# Mutating a minibinder against TcpC

The target was the conjugative transposon protein TcpC from Robinsoniella sp. RHS, possibly a single domain of it. Its binding site consisted of beta strands and the neighbouring loops.

Target sequence: MEYALKADQPDASTMVTDETSSKEIYSFLETFFKFMATGTTEELRYYTKSEVESLKGIYEFIRLDNVAIYQEKEGYQVFTDVWMQDVSTKAEILMQTSVTLVREQDRYVVSEINYGNGGIK

Starting minibinder, 94 residues: MRRRARRLEPELVPTDGVFEVYIYALNGGGKGHRFRIRFKADITLEAFYRAIKKLLRFFAKEGLMPEEDEPEYLRIMLEMFLEIRRELERRERR

A model of the two together, with the target as the first chain:
Amino acid sequence: MEYALKADQPDASTMVTDETSSKEIYSFLETFFKFMATGTTEELRYYTKSEVESLKGIYEFIRLDNVAIYQEKEGYQVFTDVWMQDVSTKAEILMQTSVTLVREQDRYVVSEINYGNGGIK
Amino acid sequence: MRRRARRLEPELVPTDGVFEVYIYALNGGGKGHRFRIRFKADITLEAFYRAIKKLLRFFAKEGLMPEEDEPEYLRIMLEMFLEIRRELERRERR
């Protein structure tokens, strides 16, 4: 059985392909999901505009795969496969995730995160 | 107000050296998996149960699944796990 999510698919022409921006956003997201997994909700507040609750050490961040970044008027929309590990069972969990980023001054801030919204494809 | 509850479609698949669970979420006219969980092929029932229970609690908390559906999905996934483990044992006897 094959099911696809109803998704807001950004225009391919807005895809970010330059290496510098891509690496910068990738590095920010790694830091963000690391804190999402094992940091405190208060630590996350520095990285988010919305209320996002920490996973409080239930999972550990492993890596991001298949990162696709799209330019928007006020920031970026990112689709990625987020890999986490269940700390107690060692099971590895892939979550298809979308993240909306805005640029505030000289840093990135997560304005929205949706789990299970799928990556590109 | 929380978003409308979604229906999950779990699929359990043995693959090379691992045991994978694919969870599809239906929210309109789309297709595809939303979550994939990889276990070691020899994972015990108890470890599988603990991992899946934790994941379903996360889904309920994030509004991806109604809280009242958690026991039913847990039961369904445990039954699927047992069926697949029996099938794998038959294949290994060859």

All structures and binding effects described here were inferred by computation, and none was measured.

Initially, the binder's third strand paired with a target strand: binder Arg34, Arg36 and Arg38 made backbone hydrogen bonds to target Gln96, Leu94 and Glu92, respectively. Binder Phe35 and, from the first helix, Phe58 rested against target Met95 and Tyr115. Each mutant was built on the current lead, the best design up to that point.

## 1. Leu26Ile, Gly32Val, Arg36His and Glu62Ser

Computed binding for this combination was essentially unaltered, so the starting design remained the current lead. Binder His36 kept arginine's backbone bond and packing with target Leu94, while Ser62 only grazed target Tyr115. The binder shifted and its Arg34 lost the bond to target Gln96, at no evident net cost.

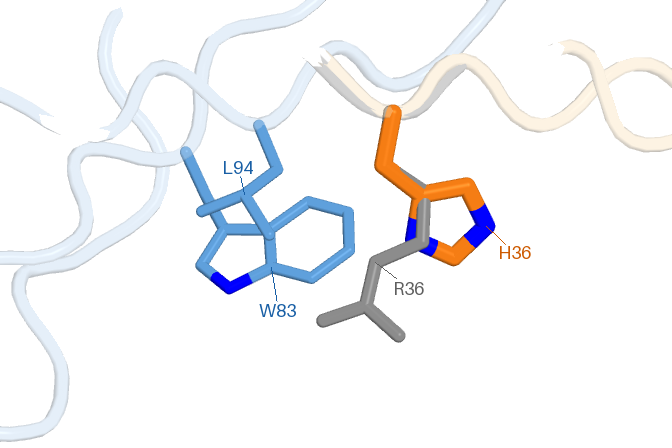
Arg36His, with the old side chain gray, the new one orange, and target Trp83 and Leu94 blue. Here and below, any dashes link polar atoms that lie close in one sampled model; the text follows the consensus of the predictions, so the two can differ.

## 2. Glu9Asp

Glu9Asp left predicted affinity about unchanged and was not kept. Neither acid held a steady target contact from this first-strand position. Elsewhere, binder Lys31 gained a salt bridge to target Asp8 without apparent benefit.

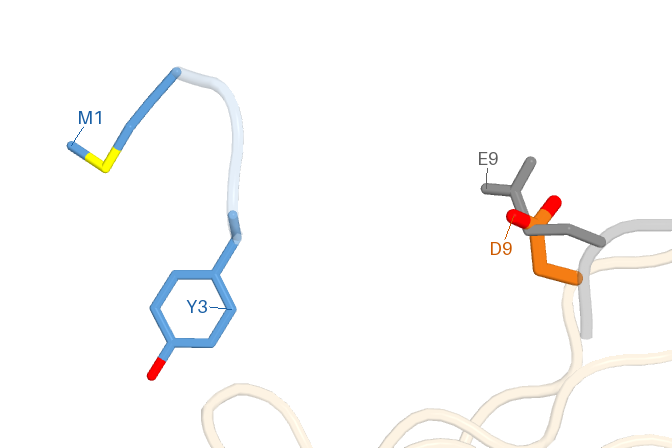
Glu9Asp, with target Met1 and Tyr3.

## 3. Asn27Ile, Arg34Lys, Phe35Tyr and Arg38Phe

This mutant showed a large loss in predicted affinity and was dropped. It could not be placed reliably on the target, so its contacts were unknown. Three mutations fell in the pairing strand, a plausible source of trouble, but none could be blamed individually.

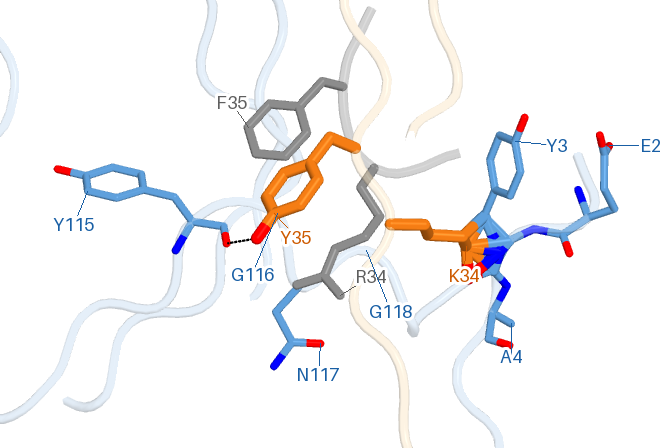
Arg34Lys and Phe35Tyr, with target residues including Tyr3, Tyr115 and Gly116.

## 4. Thr15Arg

With Thr15Arg, modelled affinity rose, and the mutant became the current lead. Neither residue at this first-strand position consistently touched the target. Binder Lys54 gained packing against target Tyr59, and binder Arg38 no longer sat near the like-charged target Arg63. Less repulsion may have helped, but no direct contact explained the gain.

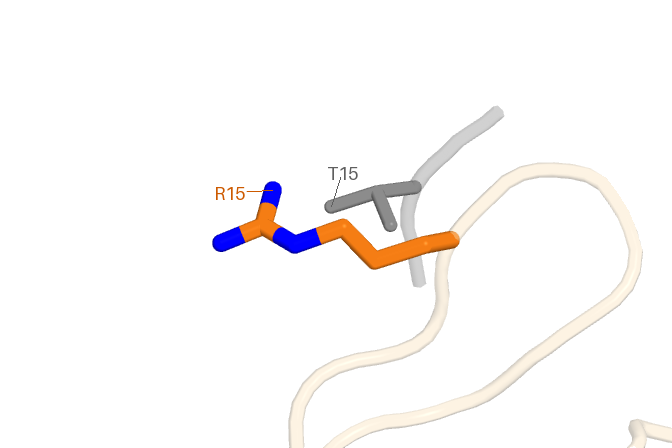
Thr15Arg, with no target residue near enough to draw.

## 5. Lys54His

Predicted affinity for Lys54His stayed about the same, and lysine was retained. On the binder's helix, Lys54 had contacted target Ile58 and Tyr59 and formed a salt bridge with Asp86. Histidine kept the Ile58 contact and hydrogen-bonded to Asp86, suggesting that another polar partner could satisfy this acid.

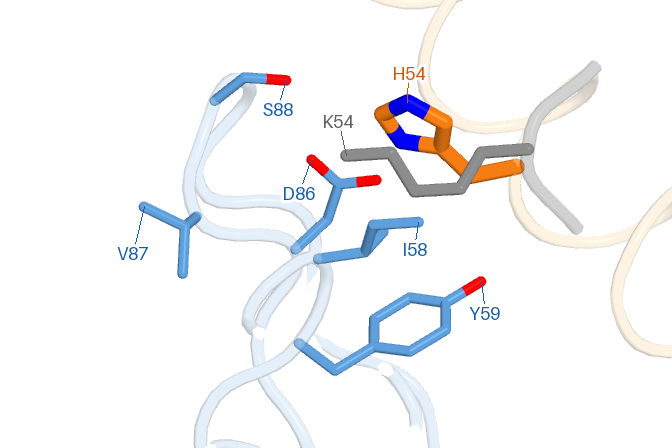
Lys54His, with target Ile58, Tyr59 and Asp86.

## 6. Phe35Tyr and Leu55Gln

Carrying Phe35Tyr and Leu55Gln, the binder was expected to be far weaker than the current lead, and it was discarded. Binder Phe35 had lain against target Met95, Tyr115 and Gly116; in the shifted complex, tyrosine kept only Met95. Binder Gln55 met target Ile93. Both mutations brought polar groups to hydrophobic surface, where shedding water is costly, so either could have been responsible.

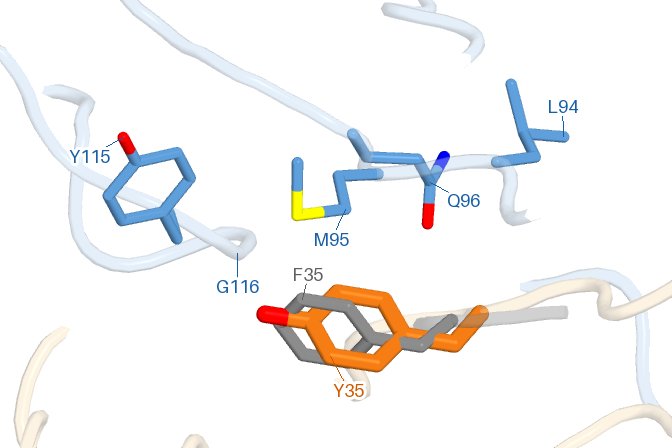
Phe35Tyr, with target Met95, Tyr115 and Gly116.

## 7. Arg34His and Leu55Val

Computation gave this pair roughly unaltered binding, and neither mutation was adopted. The binder moved, but His34 preserved the bond to target Gln96, as a backbone interaction can survive a side-chain swap. Binder Val55 settled against target Ile93, whereas leucine had only brushed target Tyr59.

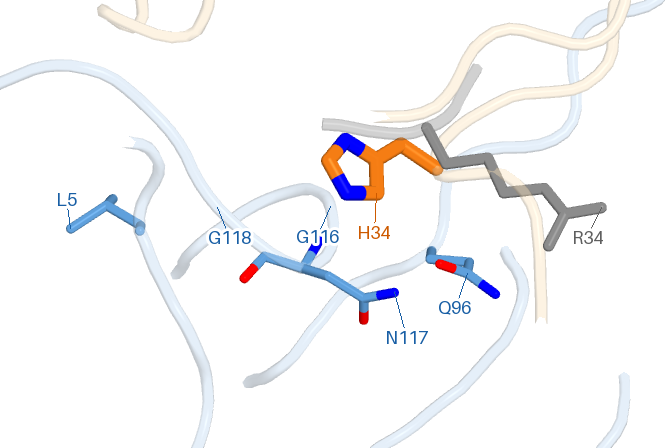
Arg34His, with target Gln96, Gly116 and Asn117.

## 8. Arg34Pro

Arg34Pro lowered predicted affinity and was rejected. The backbone bond to target Gln96 disappeared and the binder shifted. Proline lacks an amide hydrogen and restricts backbone geometry, which probably disrupted the strand pairing that histidine had supported.

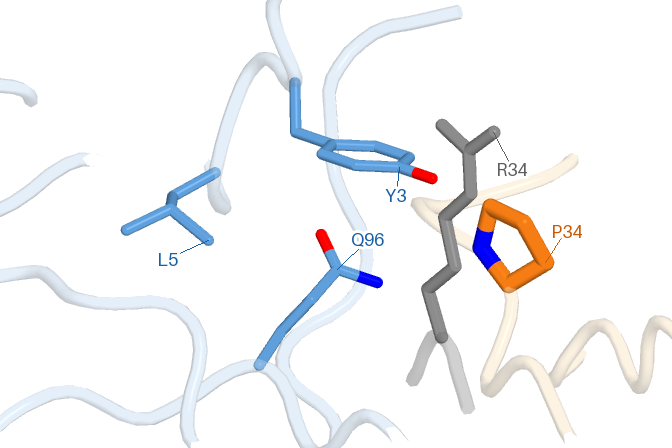
Arg34Pro, with target Tyr3, Leu5 and Gln96.

## 9. Arg4Leu and Gly63Ala

These loop mutations brought a loss in computed affinity and were not kept. Binder position 4 had no lasting target contact before or after, and Ala63 lost glycine's faint contact with target Ile120. The loop may have needed glycine's flexibility, but the contacts did not explain the result.

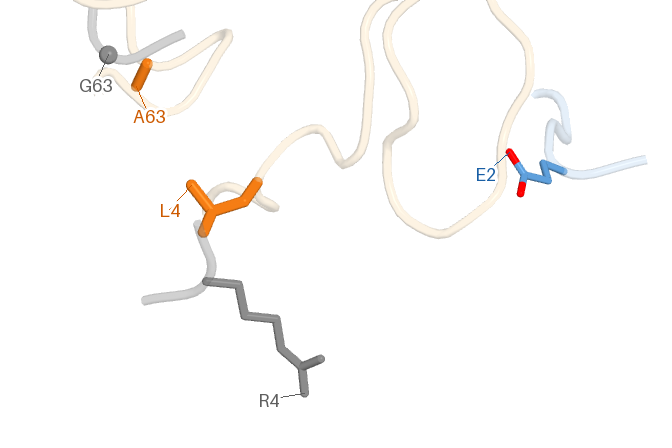
Gly63Ala and Arg4Leu, with target Glu2.

## 10. Arg3Tyr

With Arg3Tyr, modelled affinity stayed about where it was, so the current lead stood. Unlike arginine, the tyrosine in this binder loop leaned on target Ile120, and the binder repositioned. An added hydrophobic contact was evidently no guarantee of improvement.

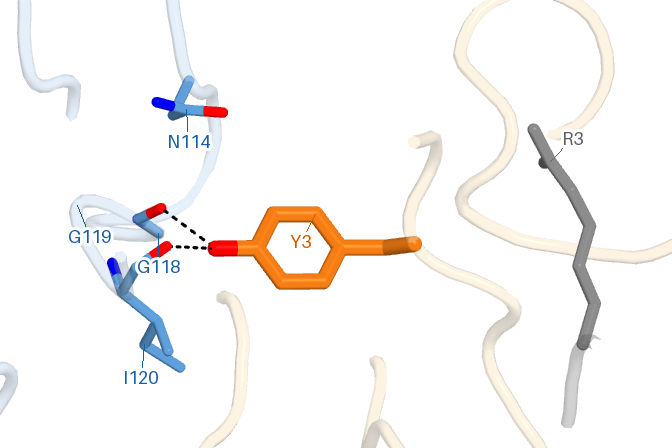
Arg3Tyr, with the old binder overlaid on the new pose, near target Gly119 and Ile120.

## 11. Arg6Phe and Leu64Met

Predicted affinity for this mutant held roughly level, and it was set aside. Binder position 6 still made no stable target contact. The flexible Met64, also in a loop, fitted against target Tyr115 more fully than leucine had, with no net advantage.

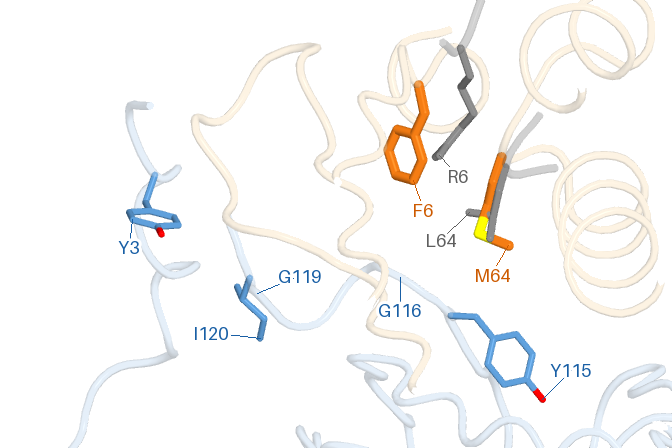
Leu64Met and Arg6Phe, with target Tyr3, Tyr115 and Ile120.

## 12. Arg36Tyr and Leu55Val

Carrying Arg36Tyr and Leu55Val, the design was predicted to bind much like the current lead and did not replace it. Binder Tyr36 kept the interactions with target Leu94 and added packing against Trp83, while binder Val55 only skimmed target Tyr59. The binder also shifted, perhaps offsetting the new aromatic contact.

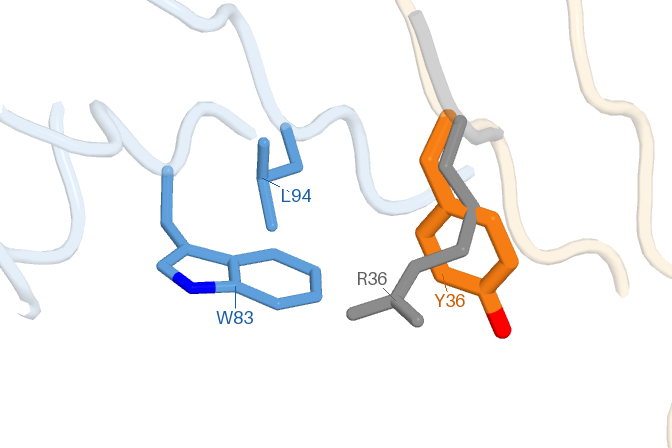
Arg36Tyr, with target Trp83 and Leu94.

## 13. Gly32Lys and Glu62Gly

Computed binding for this pair was far weaker, and both were discarded. Binder Lys32 reached target Leu5 in an altered pose, and Gly62 gave up glutamate's packing against target Tyr115. Valine and serine had been tolerated at these positions in mutant 1, so the cause may have been lysine's length and charge, or glycine's tendency to destabilize helices.

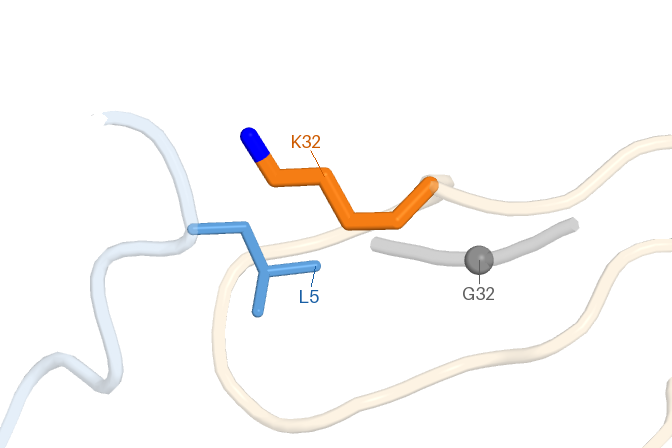
Gly32Lys, with the old binder overlaid on the new pose, beside target Leu5.

## 14. Phe35Trp, Arg38Gln, Ile43Leu and Glu62Ser

This combination produced a large loss in predicted affinity and was dropped. Binder Trp35 hydrogen-bonded to the backbone of target Tyr115 but lost Met95. Binder Gln38 kept its backbone bond to target Glu92, Leu43 grazed target Thr89, and Ser62 lost hold of the target. The binder shifted and its Arg34 no longer paired with target Gln96. Tryptophan may have been too bulky, though its effect was not isolated.

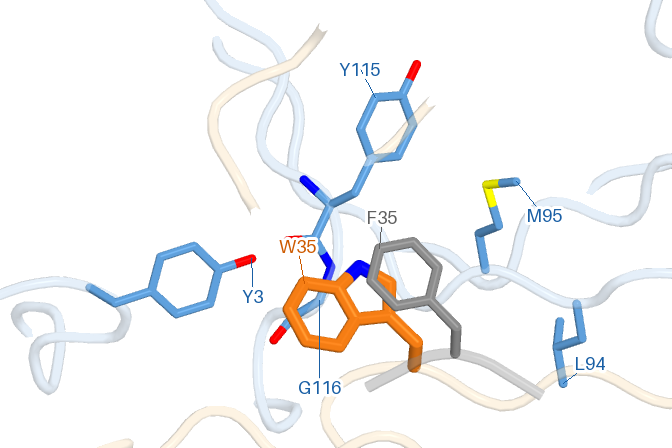
Phe35Trp, with target Met95, Tyr115 and Gly116.

## 15. Glu20His and Lys61Arg

With Glu20His and Lys61Arg, modelled affinity rose, and both joined Thr15Arg in the current lead. On the binder's helix, Lys61 had formed a salt bridge with target Glu53. Arginine lay against Glu53 and hydrogen-bonded to the backbone of both Glu53 and target Ser54. Its multiple hydrogen-bond donors plausibly suited this loop. Binder position 20 made no steady target contact, but a contribution from it could not be excluded.

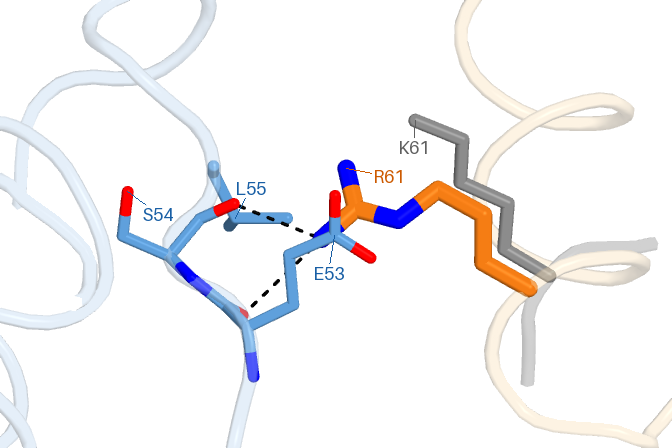
Lys61Arg, with target Glu53, Ser54 and Leu55.

## 16. Arg2Tyr, Ala25Ser, Arg36Glu and Ile37Val

Predicted affinity for this mutant went up, and all four mutations were kept. Binder Glu36 retained the backbone bond to target Leu94 without arginine's packing, and binder Val37 still rested on target Ile93. Binder positions 2 and 25 remained without stable contacts. Binder Phe58 gained target Tyr59, while binder Arg38 lost both its proximity to target Arg63 and a salt bridge with target Glu92. Better helix packing or charge balance may have helped, but no single mutation could be credited.

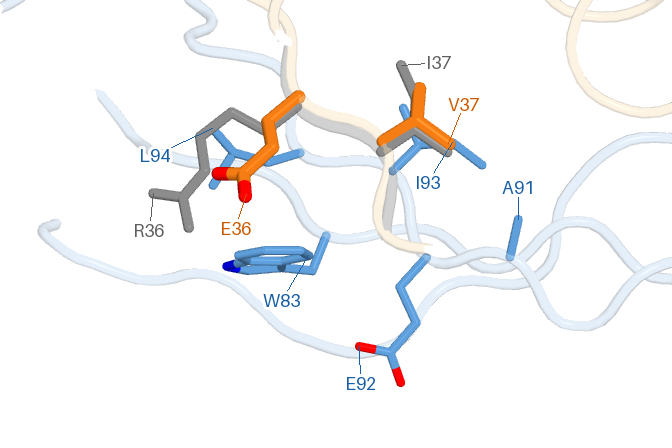
Arg36Glu and Ile37Val, with target Trp83, Glu92, Ile93 and Leu94.

## The resulting design

Mutant 16 was the best overall, with far better predicted binding than the start. It carried Arg2Tyr, Thr15Arg, Glu20His, Ala25Ser, Arg36Glu, Ile37Val and Lys61Arg.

Final sequence: MYRRARRLEPELVPRDGVFHVYIYSLNGGGKGHRFEVRFKADITLEAFYRAIKKLLRFFAREGLMPEEDEPEYLRIMLEMFLEIRRELERRERR

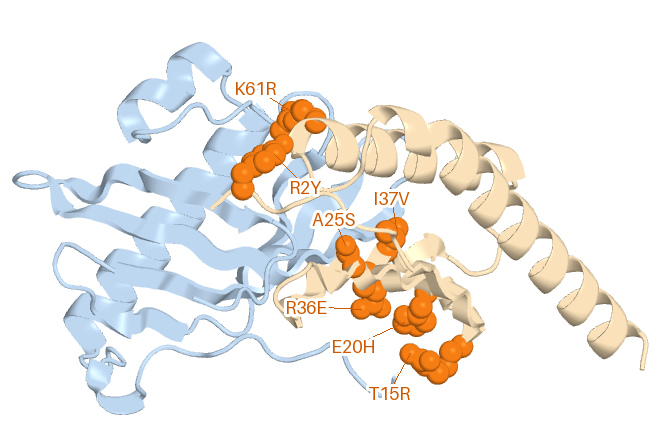
The final complex, with the target pale blue, the binder pale orange, and side chains that differ from the start as orange spheres.

## What TcpC wanted from a binder

The predictions favored a binder strand whose positions 34, 36 and 38 paired with target Gln96, Leu94 and Glu92. These backbone bonds left room for varied side chains: arginine or histidine at 34, and arginine, histidine, tyrosine or glutamate at 36. Between them, the favored residues were hydrophobic, with phenylalanine at 35 against target Met95 and Tyr115, and isoleucine or valine at 37 against target Ile93.

On the binder's helix, the predictions favored lysine or histidine at 54 beside target Asp86, and probably arginine at 61 beside target Glu53. Binder Phe58 covered target Leu55, Tyr59, Met95 and Tyr115, suggesting a need for a large hydrophobic side chain, although it was never varied.

The predictions argued against proline in the pairing strand and against replacing binder Phe35: every mutant with tyrosine or tryptophan there fared far worse, though each carried other mutations too. Glutamine at binder position 55, Gly32Lys with Glu62Gly, and Arg4Leu with Gly63Ala also appeared only in designs predicted to bind more weakly, and were best avoided until tested singly.